The starting design was a 78-residue minibinder modelled against methionine–tRNA ligase, or possibly one domain of it, from the Patescibacteria group.

Target: MINIDDFAKVEIKVGLVTQAEDVEKSNKLIRLQVDFGKEELRTIFTGVRTFGYAPEDFTDKQFLFVTNLEPRKMMGEESQGMILAVDGQDKPFFVTAAGLPLGAKVS

Starting design: MLSIRERSRAFLDSPEVRRRIEEDGHTARAGFLRDADGRVRAALIALGRPGSEPEELFLALITPETPEPEFRPARLIH

Modelled complex:
């Protein structure tokens, strides 16, 4: 994780989830395929099943992601980012970034 | 009506953030998301001690449902 002194180097981008699926051997992970425009799709894992989220909650929707972290190995695959959520009353809430251009960057 | 930039300044000047800076030794950093026309549509604010990972994140994002957003605690989900 990047420290606060280097926060300006963190890239947070708008991405469209083109495909989402439960990870078969995990009770926490959903695998996302995310399109940031003008680059290859990224595979991003997120541990949200325990909060009651399902693939259909993400598919064909736009969200914010951190995209410049070191890839992490998850279930034998690389996770190439992390999804951003706001705290909700009972669980994290994912605010959709609908209508924003893919790859729009927080800077 | 305040812009997201004005709301960010007000948040950074709020008693809660000033306390974290003055009493807890935190540093604050802000980043902004722009649409294709260059208009700021979201702000992300990070608070934390120098040399450490951010301890708190806050997001304000303009949506049709929330044209005047407030900052909400946020986090990254593994």
């Amino acid at each position: 994780m990047i420290n606060i002194d280097d926060f300006a180097k963190v890239e947070i981008k708008v991405g469209l989830v083109t495909q989402a699926e439960d990870v078969e051997k995990s009770n926490k992970l959903i695998r996302l395929q995310v399109d940031f425009g003008k680059e290859e799709l990224r595979t991003i894992f997120t541990g949200v099943r325990t909060f009651g989220y399902a693939p259909e909650d993400f598919t064909d929707k736009q969200f914010l992601f951190v995209t410049n972290l070191e890839p992490r190995k998850m279930m034998g695959e690389e996770s190439q980012g992390m999804i951003l959520a706001v705290d909700g009353q009972d669980k994290p809430f994912f605010v959709t970034a609908a209508g924003l251009p893919l790859g729009a960057k927080v800077s | 009506m305040l812009s997201i930039r004005e709301r960010s300044r007000a948040f950074l000047d709020s008693p809660e953030v000033r306390r974290r800076i003055e009493e807890d030794g935190h540093t604050a950093r802000a980043g902004f998301l722009r649409d294709a026309d260059g208009r700021v549509r979201a702000a992300l604010i990070a608070l934390g001690r120098p040399g450490s990972e951010p301890e708190e994140l806050f997001l304000a994002l303009i949506t049709p449902e929330t044209p005047e957003p407030e900052f909400r605690p946020a986090r990254l989900i593994h």

Nothing was measured here: every structure and outcome is a computational prediction.

The binder's fourth strand and tail paired backbone to backbone with the target's Ile83, Ala85 and Asp87, while its first strand bonded to the target's Ser107. Between them, binder side chains covered a largely hydrophobic surface that included the target's Phe7, Leu64, Leu84 and Val86. A binder loop lay along the target's N-terminal residues. Each variant was compared with the working design, the best found up to that point.

Following G31K, in the binder's first strand, the complex showed improved predicted binding. Glycine had only grazed the target, whereas lysine packed against the target's Phe7 and Val106 and hydrogen-bonded to the backbone of Ala8 and Val10. Lysine can offer both a greasy stem and a polar tip, though neighbouring contacts also shifted. This variant became the working design.

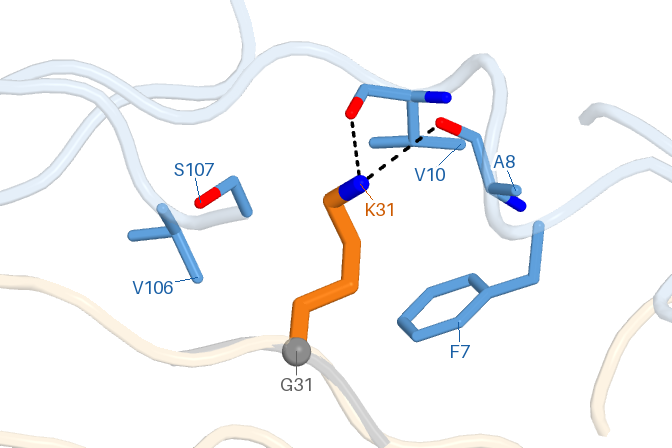
G31K beside the target's Phe7, Ala8, Val10 and Val106, with the old side chain gray, the new one orange and target residues blue. In every panel, a dashed line is a polar contact in that particular model; the text goes by what most predictions agree on, which may be fewer bonds.

The A74I variant, in the fourth strand, was predicted to bind far worse and was discarded. Alanine had rested against the target's Val86, but with isoleucine the binder could not be placed reliably. A bulky, branched side chain may not fit where the strands meet.

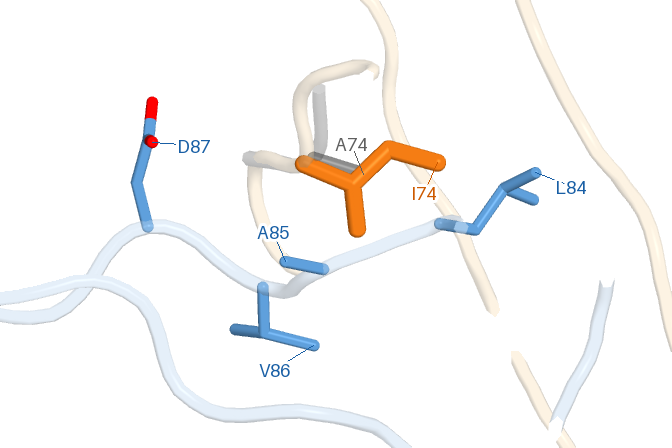
A74I near the target's Leu84, Ala85, Val86 and Asp87.

With L76F, further along that strand, the binder was expected to bind better. Phenylalanine kept leucine's contacts with the target's Met1, Val66, Met82 and Leu84 and also reached Ile12. The larger ring probably filled this hydrophobic pocket more completely, and the mutation was carried forward.

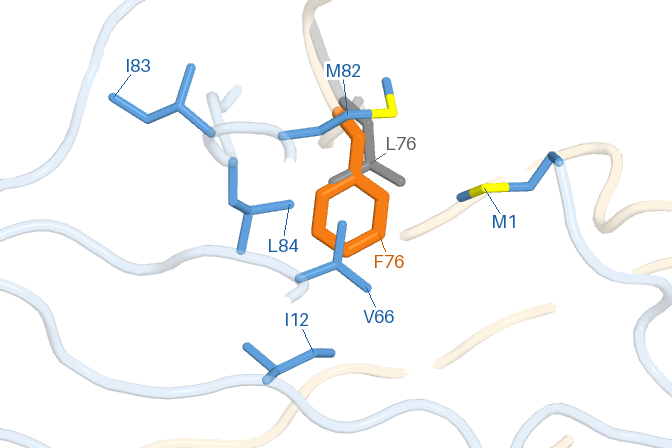
L76F among the target's Met1, Ile12, Val66, Met82 and Leu84.

For P50L, in the loop beside the target's N-terminus, the model expected binding to fall. Leucine packed against the target's Ile4, which proline had only brushed, but the binder's Thr27 and Ala46 lost their hold on that same residue. The new contact may have displaced existing ones, and Pro50 was kept.

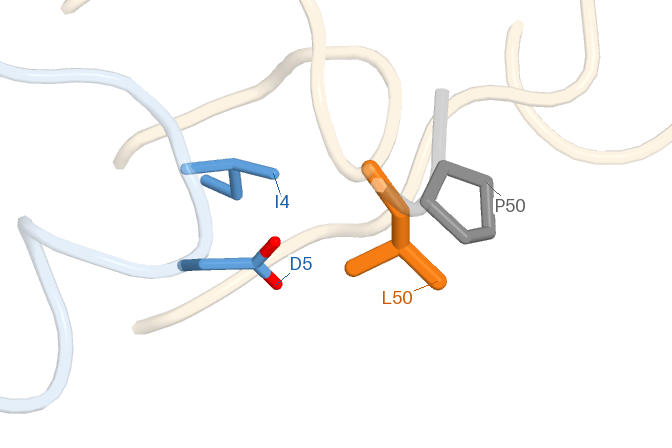
P50L near the target's Ile4 and Asp5, with the old binder laid onto the new pose.

For P73V, in the fourth strand, predicted binding was about steady. Valine packed against the target's Asp87 and made the same backbone hydrogen bond as proline, suggesting that the main chain mattered most here. The working design stayed as it was.

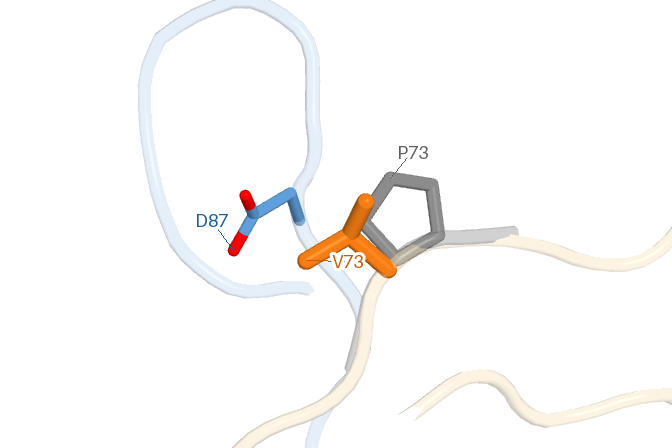
P73V beside the target's Asp87.

When A36P was applied to the loop after the first strand, modelled binding persisted essentially unchanged. Proline settled against the target's Pro101, which alanine had scarcely reached, while the binder's Thr27 lost contact with the target's Ile4. The mutation was not adopted.

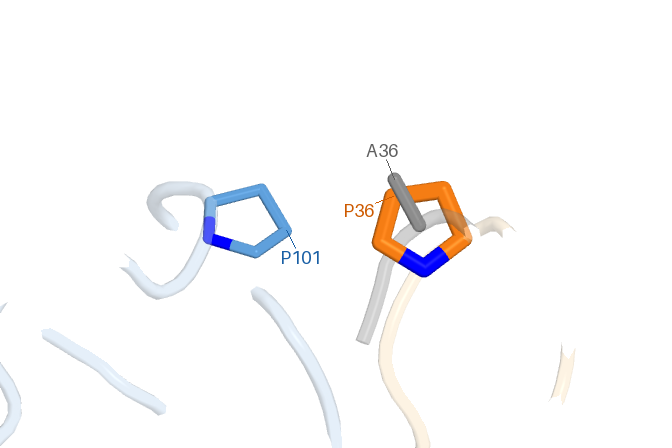
A36P beside the target's Pro101.

Following S52A, the complex showed about the same predicted binding. This loop residue held the target's Ile4 through a bond between backbones, which alanine preserved, so the serine hydroxyl appeared dispensable. With nothing gained, Ser52 remained.

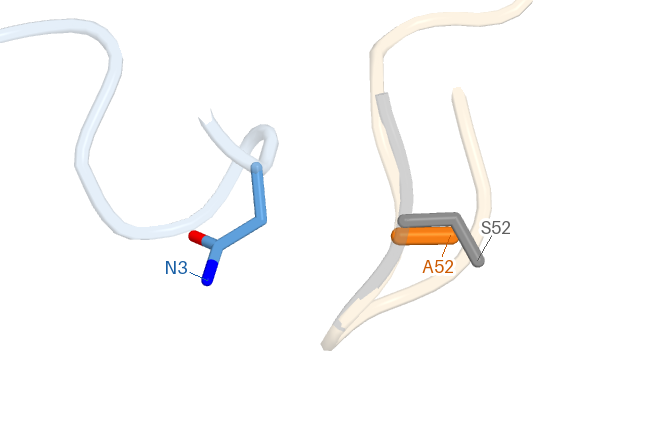
S52A near the target's Asn3.

The A74E variant was judged far worse in predicted binding and was rejected. Alanine's packing on the target's Val86 gave way to glancing contact with Ala85, Val86 and Asp87. A negative charge may be unwelcome near that aspartate, but since isoleucine also fared badly, limited room is the simpler inference.

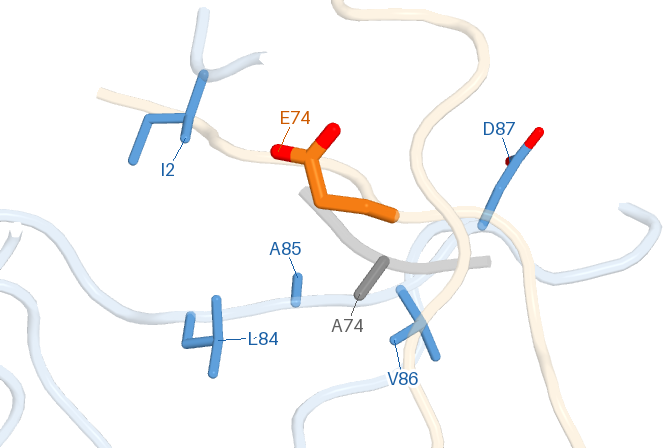
A74E near the target's Leu84, Ala85, Val86 and Asp87.

With P54I, the binder was expected to bind far worse. The loop's proline had packed against the target's Ile4, while the isoleucine variant yielded no trustworthy pose. Proline restricts the backbone and may have been holding the loop in shape, so it stayed.

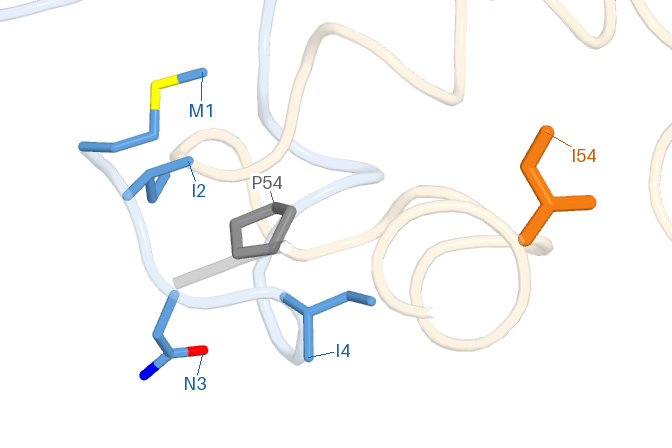
P54I near the target's Met1, Ile2, Asn3 and Ile4, with the variant laid onto the earlier design's pose.

For P73E, the model expected binding to hold. Glutamate kept the backbone bond and packing with the target's Asp87, although it brought two negative charges close together. As with valine, side-chain identity seemed to matter little, and the working design was unchanged.

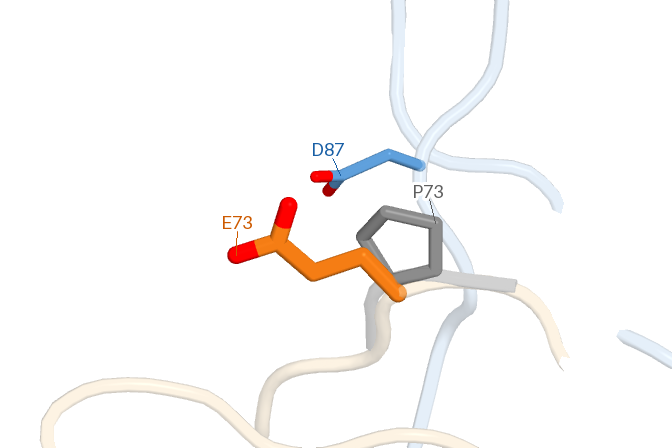
P73E beside the target's Asp87.

For K31Y, predicted binding was lower. Tyrosine still packed on the target's Phe7 and bonded to the Ala8 backbone, but gave up lysine's bond to Val10 and contact with Val106. The binder's Arg29 also came away from the target's Ile4 and Phe7, so the ring may have crowded this patch. Lysine stayed in the working design.

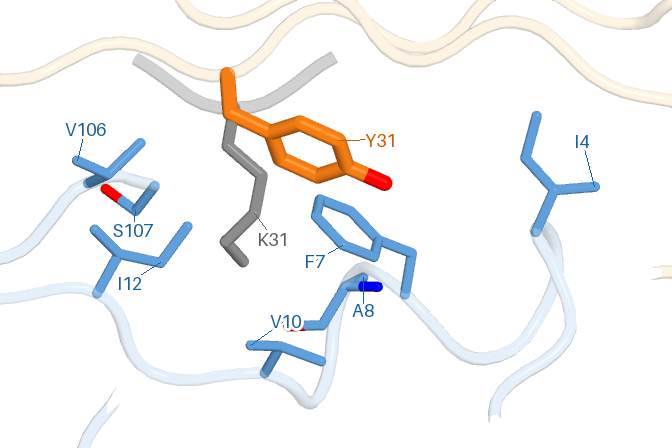
K31Y among the target's Phe7, Ala8, Val10, Val106 and Ser107.

When L47K was applied to the second strand, modelled binding weakened, and the variant was dropped. Both side chains merely skimmed the target's Ile4, and the binder's Arg29 lost its packing there. These contacts explain little, though leucine may have supported the binder's own fold.

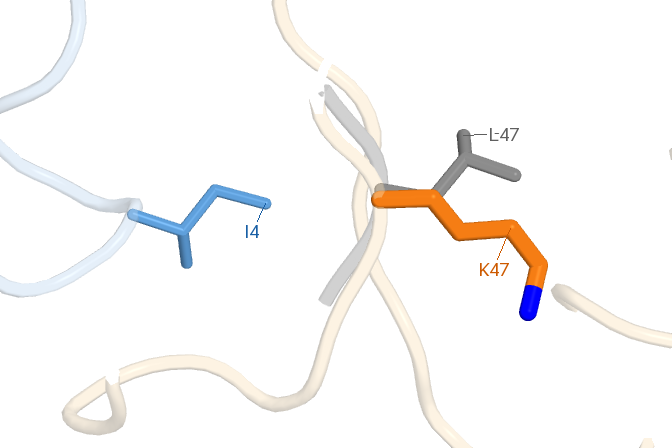
L47K near the target's Ile4.

Following K31G, the complex showed improved predicted binding. Restoring glycine removed lysine's packing and hydrogen bonds, while the backbone of the binder's distant Ile77 gained a bond to the target's Thr46. The local contacts do not explain why each direction of this swap was favored in turn. The binder had acquired Phe76 in between, so context may have mattered, as may variation between predictions. The reversion was accepted, leaving L76F as the working design's only mutation.

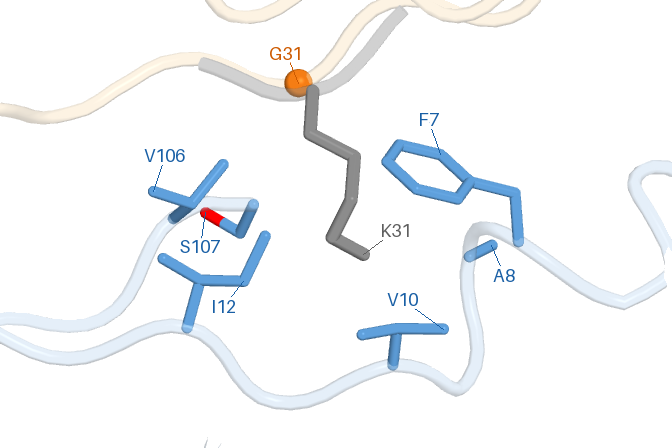
K31G near the target's Phe7, Ala8, Val10, Val106 and Ser107.

The L61V variant, in the third strand, was predicted to bind worse and was set aside. Valine still touched the target's Val95, but the bond from the binder's Ile77 to the target's Thr46 disappeared. The shorter side chain may have filled this hydrophobic spot less well.

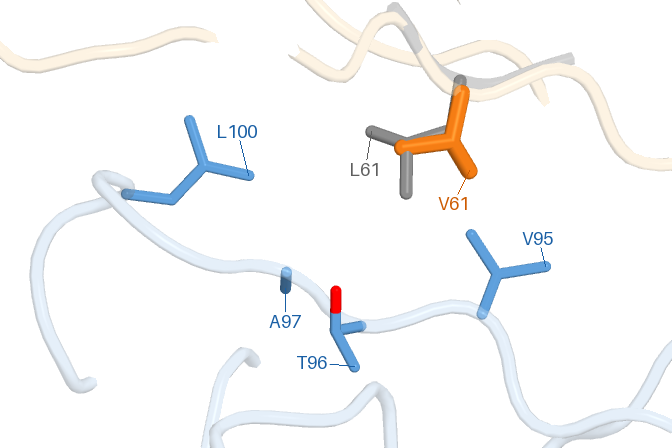
L61V near the target's Val95, Thr96, Ala97 and Leu100.

With L61I, the binder was expected to bind about equally well. Isoleucine kept the contact with the target's Val95 and added Ala97. Set beside the valine result, this suggested that size mattered more than branching. Leu61 was retained.

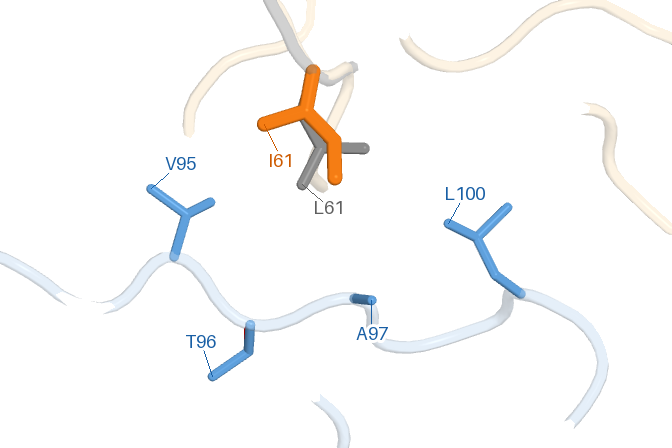
L61I near the target's Val95, Thr96, Ala97 and Leu100.

For E55A, the model expected binding to rise. Glutamate had made no lasting contact, whereas alanine packed against the target's Asn3 and Ile4 and formed a backbone bond with Ile2. The binder's Gly51 gained a bond to the target's Asn3, while its Ser52 and Glu53 released the target's Ile4 and Met1. A small, uncharged residue apparently let the loop settle differently against the N-terminus. This variant became the working design.

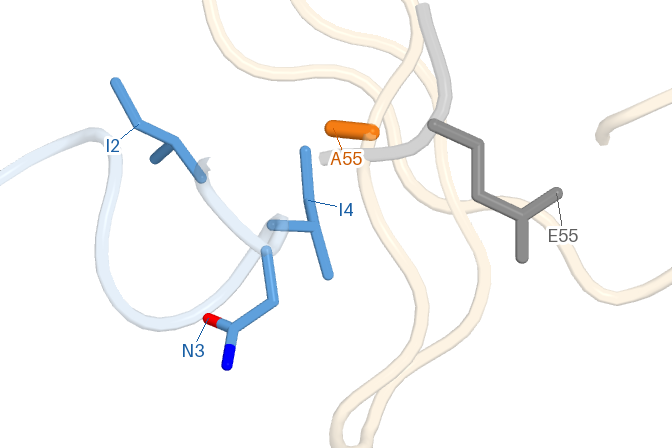
E55A beside the target's Ile2, Asn3 and Ile4.

For P54I, now alongside Ala55, predicted binding was far lower. Proline had only lightly touched the target's first residues, and isoleucine made no consistent contact. The bond between the binder's Ala55 and the target's Ile2 also vanished, again suggesting that proline shaped the loop. The mutation was rejected.

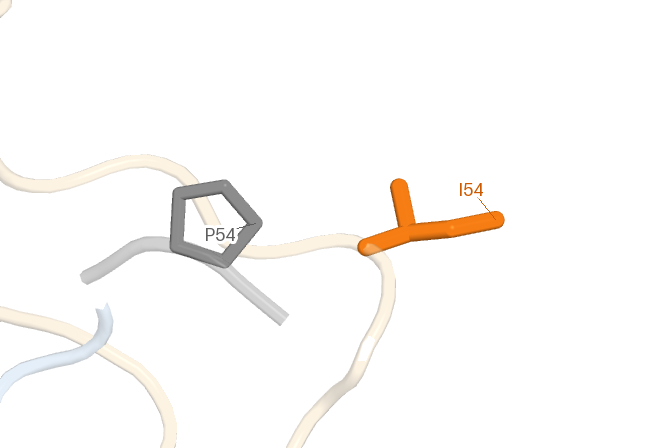
P54I, with the old binder laid onto the new pose and no target residue close enough to be drawn.

The best design overall carried L76F and E55A. It had a confidently modelled interface and was predicted to bind far better than the starting design.

Final design: MLSIRERSRAFLDSPEVRRRIEEDGHTARAGFLRDADGRVRAALIALGRPGSEPAELFLALITPETPEPEFRPARFIH

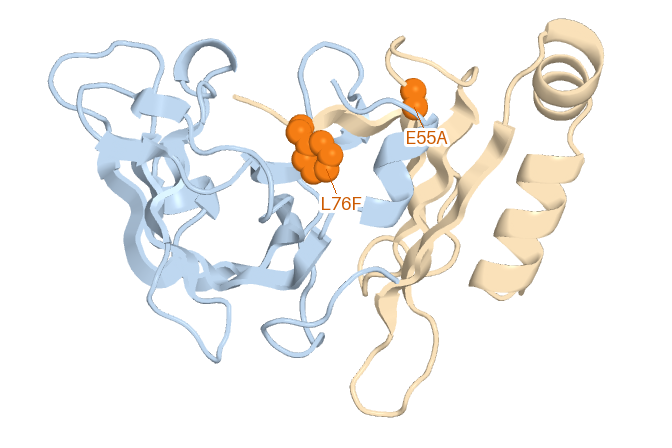
The final complex, with the target pale blue, the binder pale orange and the side chains that differ from the start as orange spheres.

For this target, the predictions favor a binder that pairs its backbone with the target's strand from Ile83 to Asp87 and with Ser107, and covers the hydrophobic surface between. In the final model, the binder's Leu33, Leu59 and Ile77 supplied nonpolar packing and its Arg75 formed a salt bridge with the target's Asp87, although none was varied. Among the binder positions tested, the predictions favor an aromatic ring at 76, a leucine-sized side chain at 61, and alanine at 74, where larger residues are best avoided. Along the target's N-terminus, they favor prolines at binder positions 50 and 54 and a small, neutral residue at 55.

Binder positions 36, 52 and 73 tolerated the substitutions tried. Position 31 ended best as glycine, though the evidence on lysine was mixed, and the predictions weigh against tyrosine there and lysine at 47. An added contact was no guarantee of better predicted binding, so each is best judged together with what it displaces.